Researcher: This site on a Cupriavidus carbonic anhydrase mixes greasy side chains with charged ones, on helices and adjoining loops. How does a nanobody cover the first kind without burying the second unpaired?

The target sequence is: MEVVKRLILENRAWASETLARDPEGFARLSAGQAPAVLWIGCSDSRVPAELITNAEPGDFFVHRNIANLVVEHDPSLMSVLQYAVEVLKVDNIIVCGHRGCGGVRAALARVPDLPHVDARLDSLRQVYRHHCRELDALPDDDARVERLVELNAVAQVERLAALPLIRQAWDNGRPLQLHAWVYDLHTGLLDQRHSIAPAPASALAA

The starting nanobody is: EVQLVESGGGVVQPGGSLRLSCVASRITFRPLAMAWYRQTPGNQRDWLATILGDRWKQYADSVKGRFTVSRDNAKNTVYLQMNSLRPEDTALYYCRDPLHDYWGQGTLVTVSS

Modelled complex:
Amino acid sequence: MEVVKRLILENRAWASETLARDPEGFARLSAGQAPAVLWIGCSDSRVPAELITNAEPGDFFVHRNIANLVVEHDPSLMSVLQYAVEVLKVDNIIVCGHRGCGGVRAALARVPDLPHVDARLDSLRQVYRHHCRELDALPDDDARVERLVELNAVAQVERLAALPLIRQAWDNGRPLQLHAWVYDLHTGLLDQRHSIAPAPASALAA
Amino acid sequence: EVQLVESGGGVVQPGGSLRLSCVASRITFRPLAMAWYRQTPGNQRDWLATILGDRWKQYADSVKGRFTVSRDNAKNTVYLQMNSLRPEDTALYYCRDPLHDYWGQGTLVTVSS
């Protein structure tokens, strides 16, 4: 059976089983969406946001790209970000990297035969250069790559925090929190590396 | 300052083999990635191969199956084994640390009958 035809059959089975478990579920979803989270993850097929968090349809607004990058000149990312913040009014944005990321290895290898991938990964090479003293001091090559995965997730959250869109949301009093997570393919567990929250309103008291 | 020095170039007949070496000197760390490029007159440098760590290797389609990259970390040396050489492989060959953007001066390979 062709893969595409099998996927349609599996979808029909899934819809029937879902309806049997929750007869009103599809009707509720068709009324609109109100996700609490924007997930910015890697395109890696092994890291599906909803499955690894036991989430349901409608729980996440999702963007994925190679190496979970935040690039201000990327209209695909920026449109998702604007809609999540200004229309859906999510209170949490998660940048989730993962261990063993092929995009991280590709950036470090610099494979010019993939020009679209290579150009996108300049952002990640900048993260390496910013942290090169720490990374070059690590004796184990796998440790260097895995540390860069962590530093990248943190760096992308820091880039989010600097975006005018995010700063304006905070200036308007939004309780928007930014999180850097790393998923471990060996354990199935999420590791929280960093969080950025708005300054408390009472911080102006002298 | 880091210095990359290529060697092993020379003149070889078509079908022959050469092994290029690239030694990193004045370096206080082991480069995570090392790459080989080549350049013909009037053209840009073409990427050939990259080694990341000890095991992860990538090759340009033009050299896949004929060229092998390897390294000896104890000597801070990276190698390019070139087999089944063709006249179009004639070029100046460079090694590079792509993460720190260090380049060698190049070694000339000439493949002619």

Modeller: All structures and outcomes here are computed rather than measured. Numbering is sequential along each chain, not by an antibody scheme. Replacements are always in the nanobody, and each mutant is built on and compared with the best design so far.

Researcher: In which direction do Arg30Lys in CDR1 and Leu99Phe in CDR3 together push binding?

Modeller: Downward, in the prediction. Arg30 forms a salt bridge with target Asp141 and hydrogen bonds to Pro139 and Arg144, while Leu99 rests against target Leu108 and Tyr128. The mutant has no reliable pose, and either replacement could be responsible.

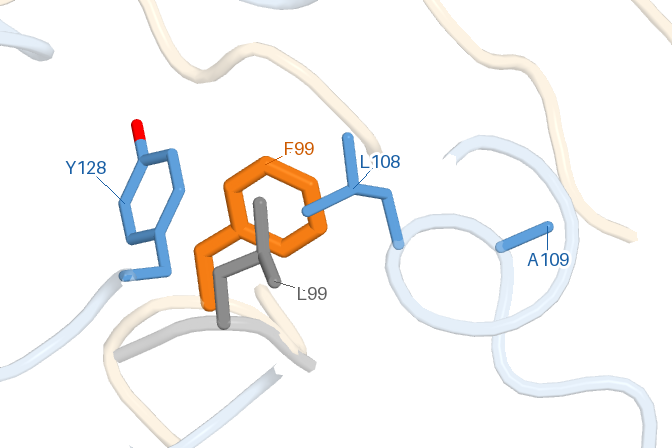
Leu99Phe overlaid on the earlier pose near target Leu108 and Tyr128, with the old side chain gray, the new one orange and the target blue. Only one of the repeated predictions is pictured each time, with dashes for its possible hydrogen bonds; the text counts only contacts that most of the models share.

Researcher: Is binding preserved, improved or reduced by Leu99Tyr alone?

Modeller: Predicted binding is reduced. Leucine's fit against target Leu108 and Tyr128 gives way to an uncertain placement. A long, rigid ring may be too much for that space.

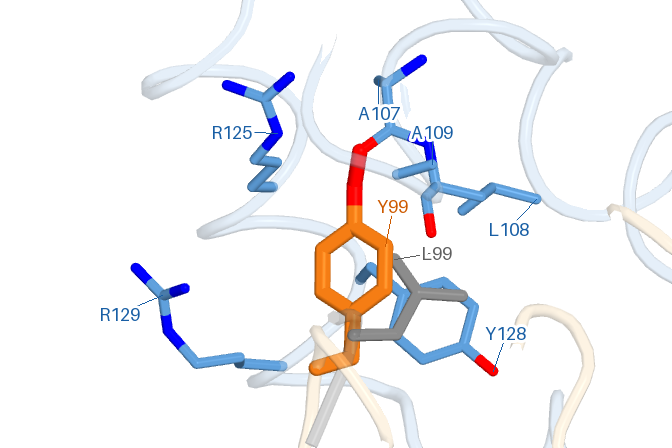
Leu99Tyr near target Leu108, Arg125, Tyr128 and Arg129.

Researcher: What does Pro31Ala in CDR1 do to complex formation?

Modeller: It is predicted to disfavour it. Pro31 only grazes target Arg144, so contacts hardly explain why the pose becomes uncertain. Proline may hold the loop in shape.

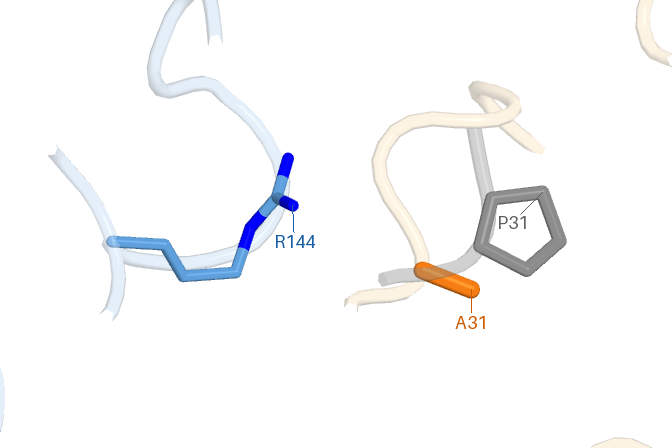
Pro31Ala beside target Arg144.

Researcher: Would you expect Gln58Ile in CDR2, with Leu99Val, to destabilise the complex?

Modeller: No, predicted stability stays about the same. Ile58 lies against target Val111, as glutamine does. Val99 keeps target Leu108 and Tyr128 and adds a backbone hydrogen bond to Arg129, and nanobody Leu52 reaches target Arg105. The extra contacts bring no clear gain, so the starting design stays.

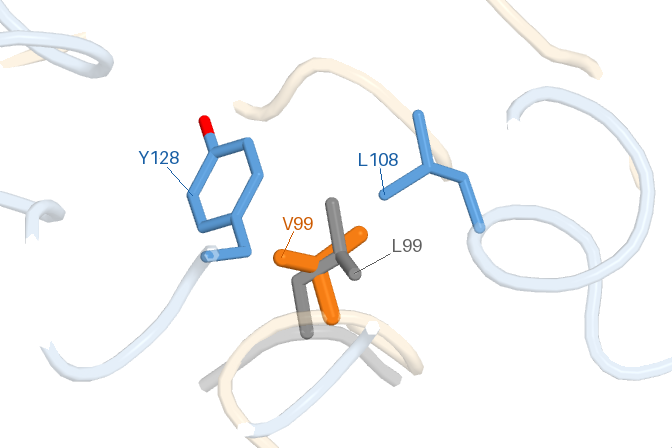
Leu99Val beside target Leu108 and Tyr128.

Researcher: Which way do Pro98Asn and Leu99Ile, both in CDR3, move binding?

Modeller: Upward, as modelled, making this the best design so far. Asn98 keeps proline's contact with target Arg110 and adds hydrogen bonds to the backbone of Leu108 and Ala109, which proline has no donor to make. Ile99 retains leucine's partners and gains a backbone hydrogen bond to target Arg129. Elsewhere, nanobody Ala33 meets target Leu108 and nanobody Asp54 bonds through its backbone to target Asp141, while nanobody Gln58 loosens. The two replacements cannot be credited separately.

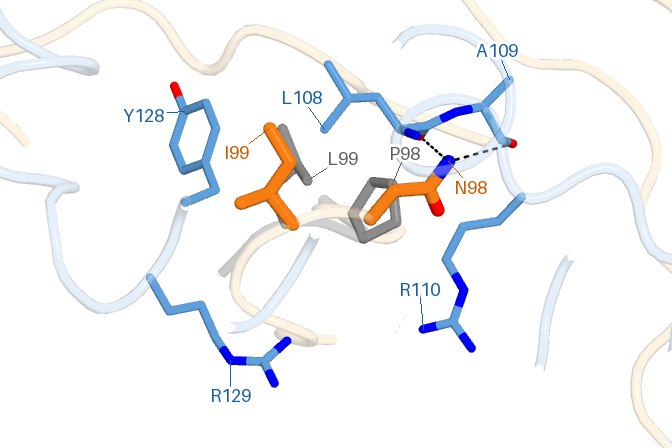
Pro98Asn and Leu99Ile with target Leu108, Ala109, Arg110, Tyr128 and Arg129.

Researcher: How does binding fare with Asp54Arg in CDR2?

Modeller: It is predicted to be preserved. Asp54 sits close to the like charge of target Asp141. Arginine removes that repulsion, but loses the backbone hydrogen bond and forms no salt bridge, so the effects may cancel. Asp54 stays.

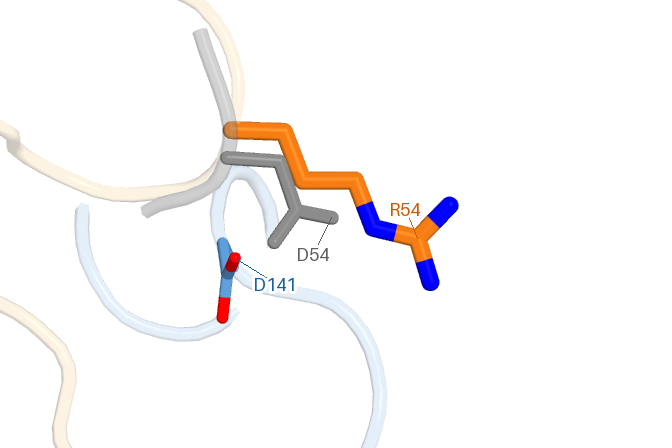
Asp54Arg beside target Asp141.

Researcher: Predict the effect of Arg96Gln and Ile99Tyr, in CDR3, on complex formation.

Modeller: It is strongly disfavoured in the model. Arg96 leans on target Arg110 despite their shared charge, and Ile99 covers target Leu108 and Tyr128. No dependable pose remains. Tyrosine at 99 is already suspect, though glutamine may contribute.

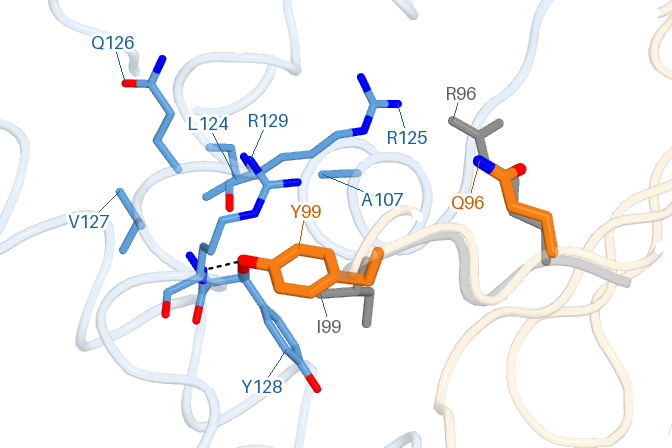
Arg96Gln and Ile99Tyr, with target Arg125, Tyr128 and Arg129 among the residues drawn.

Researcher: Would Gly53Asn in CDR2 destabilise the complex?

Modeller: Yes, severely, by prediction. Gly53 makes only glancing contact with target Asp141, yet the mutant cannot be placed with confidence. Perhaps there is no room for a side chain, or the turn needs glycine's backbone freedom.

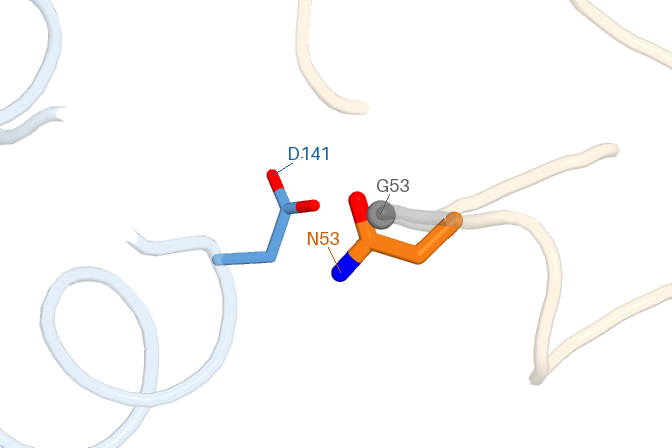
Gly53Asn beside target Asp141.

Researcher: Where do Thr50Trp in CDR2 and Asn98Glu push binding?

Modeller: Far downward, in the calculation, with no settled pose. Thr50 and Asn98 both hydrogen-bond to the target backbone at Ala109. Tryptophan may crowd that spot, and glutamate's charged side chain cannot donate as asparagine's does. Either could account for the loss.

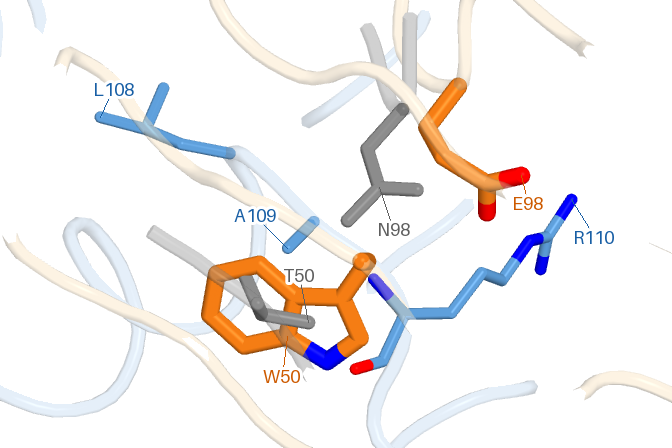
Thr50Trp and Asn98Glu with target Leu108, Ala109 and Arg110.

Researcher: Is binding preserved, improved or reduced after Pro31Val with Arg96Asn?

Modeller: Predicted binding is greatly reduced. Pro31 brushes target Arg144 and Arg96 adjoins target Arg110, but the mutant's contacts are too uncertain to read. Losing proline's rigidity could matter again, as could shortening residue 96.

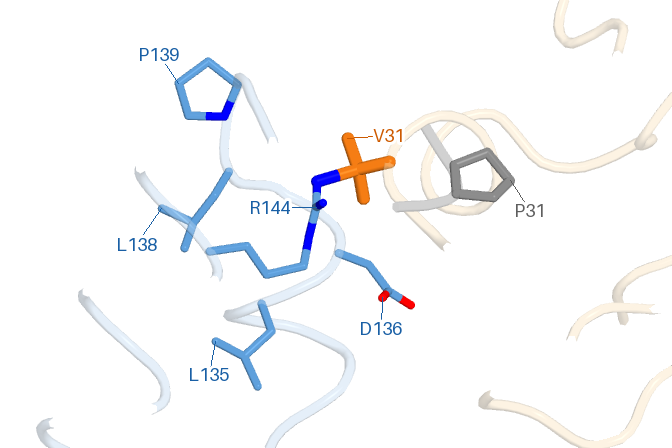
Pro31Val near target Asp136, Pro139 and Arg144.

Researcher: What happens to complex formation with Gly53Ala, plus Asp101Arg in CDR3?

Modeller: It is predicted to be heavily disfavoured, and the pose is unresolved. Gly53 and Asp101 lie just within reach of target Asp141 and Arg110, respectively. Alanine may disturb the glycine turn, while arginine would bring another positive charge towards that target arginine. Their effects are not separable.

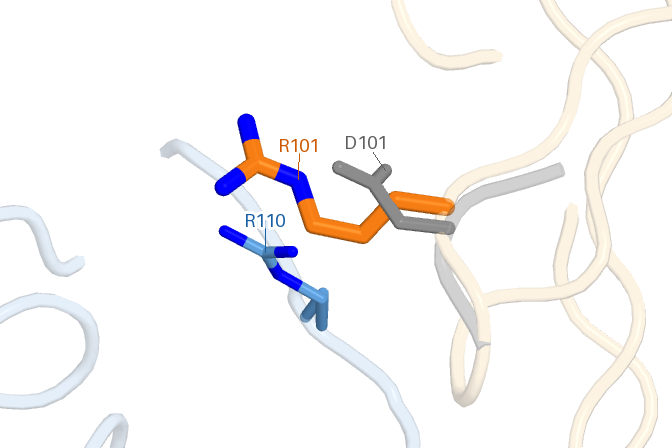
Asp101Arg overlaid on the earlier pose beside target Arg110.

Researcher: Do you expect Pro31Glu with Gln58Phe to destabilise the complex?

Modeller: Yes, the expected destabilisation is large. The original residues only skim target Arg144 and Val111, so contacts explain little, and the mutant gives no trustworthy pose. Every mutant lacking Pro31 so far fares worse, although phenylalanine's bulk could also count here.

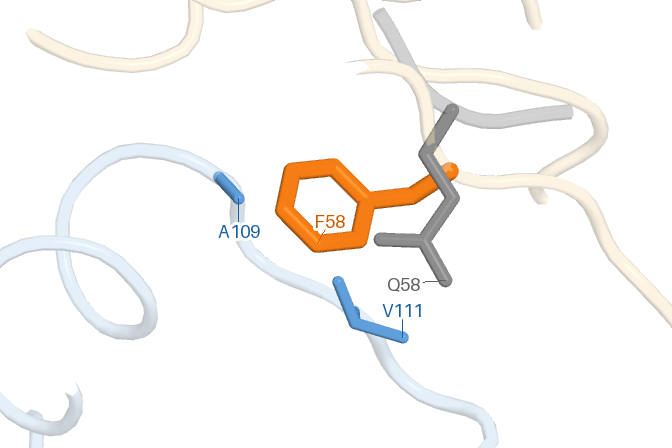
Gln58Phe near target Ala109 and Val111.

Researcher: In which direction do Phe29Gly in CDR1 and Leu52Gly in CDR2 take binding?

Modeller: Steeply downward, as computed. Phe29 rests on target Asp136 and Leu52 on target Leu108. Glycines remove both side chains and probably slacken both loops, which may be why no clear pose emerges.

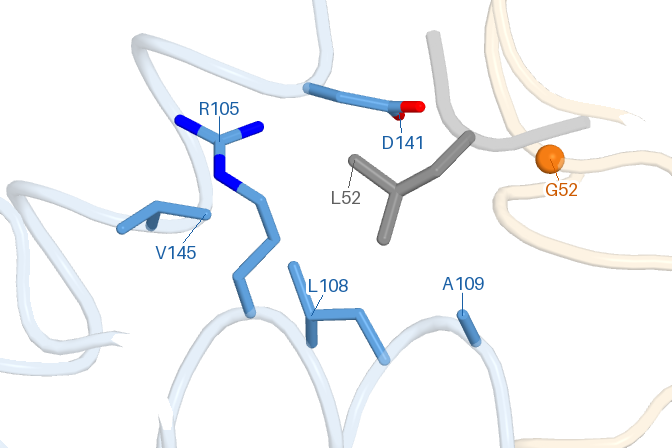
Leu52Gly near target Arg105, Leu108 and Ala109.

Researcher: And is binding preserved, improved or reduced with His100Phe in CDR3?

Modeller: Improved, by prediction, and this becomes the best design so far. Histidine hydrogen-bonds to target Asp136, whereas phenylalanine lies against target Arg129 and Cys132. Covering cysteine and arginine's long side chain seems worth more than that bond. The gain comes even though nanobody Arg30 loses its bond to target Pro139, and framework Trp47 its contact with target Pro112.

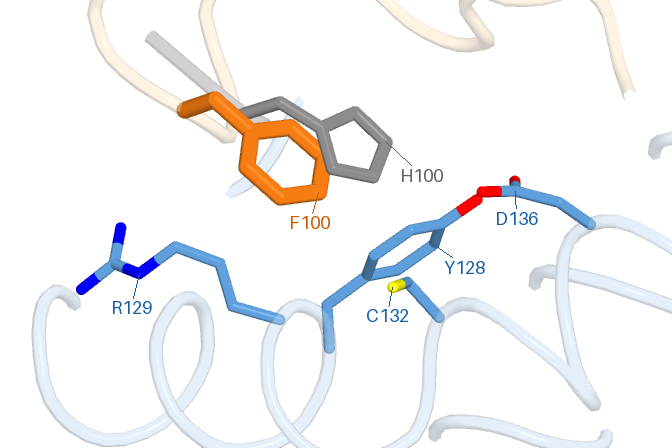
His100Phe with target Tyr128, Arg129, Cys132 and Asp136.

Researcher: How does Leu32Asp in CDR1 affect complex formation?

Modeller: It is predicted to be sharply disfavoured, with no credible pose. Leu32 nestles among target Tyr128, Asp141 and Arg144. Aspartate might seem a partner for that arginine, but it probably sacrifices nonpolar packing and buries a charge beside another aspartate.

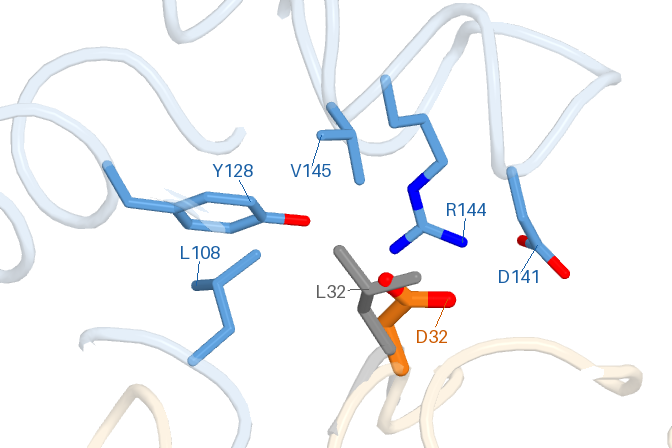
Leu32Asp overlaid on the earlier pose near target Tyr128, Asp141 and Arg144.

Researcher: Would you expect Asp54Ser with Arg96Lys to destabilise the complex?

Modeller: No, the complex is likely stabilised, and the best design so far takes both. Ser54 keeps the backbone hydrogen bond to target Asp141 and trades charge repulsion for a second hydrogen bond. Lys96 remains near the like charge of target Arg110 but no longer presses on it. Either change could help, and neither is tested alone.

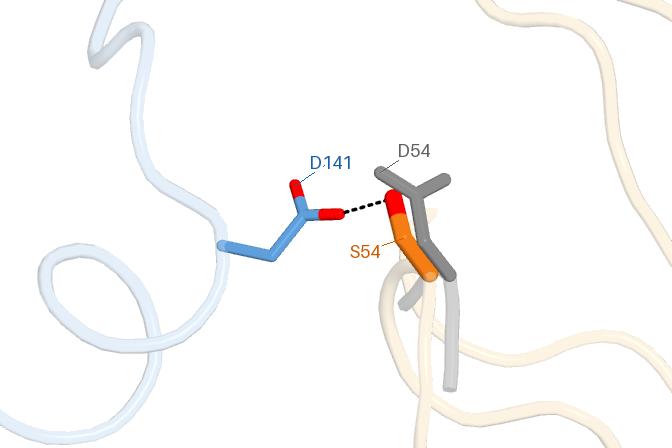
Asp54Ser beside target Asp141.

Researcher: Which way do Arg30Thr and Lys96Arg push binding?

Modeller: Downward, according to the model. Arg30 by now hydrogen-bonds to the target backbone at Asp136 and Leu138, and through its own backbone to Arg144. Threonine merely grazes that arginine. Residue 96 stays near target Arg110. Nanobody Phe29 regains target Asp136, while nanobody Trp56 loses target Val111. Arginine's lost reach at 30 is a plausible cause, though it is not isolated.

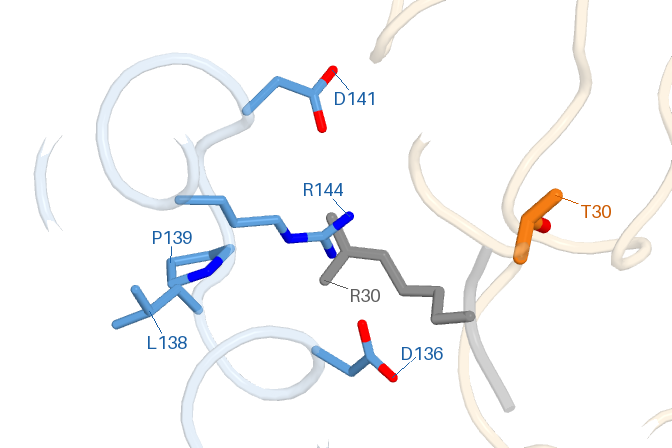
Arg30Thr with target Asp136, Leu138, Pro139, Asp141 and Arg144.

Researcher: Which design comes out best overall?

Modeller: The one carrying Asp54Ser, Arg96Lys, Pro98Asn, Leu99Ile and His100Phe. It is predicted to bind far better than the start, with moderate confidence in its interface.

Its sequence is: EVQLVESGGGVVQPGGSLRLSCVASRITFRPLAMAWYRQTPGNQRDWLATILGSRWKQYADSVKGRFTVSRDNAKNTVYLQMNSLRPEDTALYYCKDNIFDYWGQGTLVTVSS

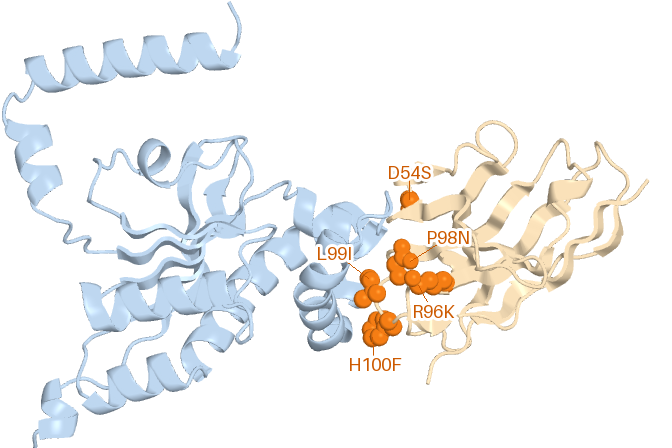
The final complex, with the target pale blue, the nanobody pale orange and side chains that differ from the start as orange spheres.

Researcher: What does this target want from a binder?

Modeller: The predictions favour nonpolar cover for target Leu108 and Tyr128, supplied by a branched aliphatic residue at nanobody position 99, leucines at 32 and 52, and Ala33. They favour an aromatic ring at 100 against target Arg129 and Cys132, while nanobody Trp47 and Trp56 cover target Val111.

Around that packing, the favoured design places hydrogen-bond donors: Asn98 for the target backbone at Leu108 and Ala109, a long Arg30 for the backbone at Asp136 and Leu138, and a small, neutral Ser54 for target Asp141. Nanobody Asp101 pairs with target Arg110, and Lys96 is tolerated nearby, though these polar choices are not tested singly.

The predictions argue for keeping nanobody Pro31 and Gly53 despite their scant contacts, and for avoiding aromatic rings at 99 and aspartate at 32. On evidence from paired replacements only, they also discourage bulk at 50, glycines at 29 and 52, short neutral residues at 96, an acid at 98 and a positive charge at 101.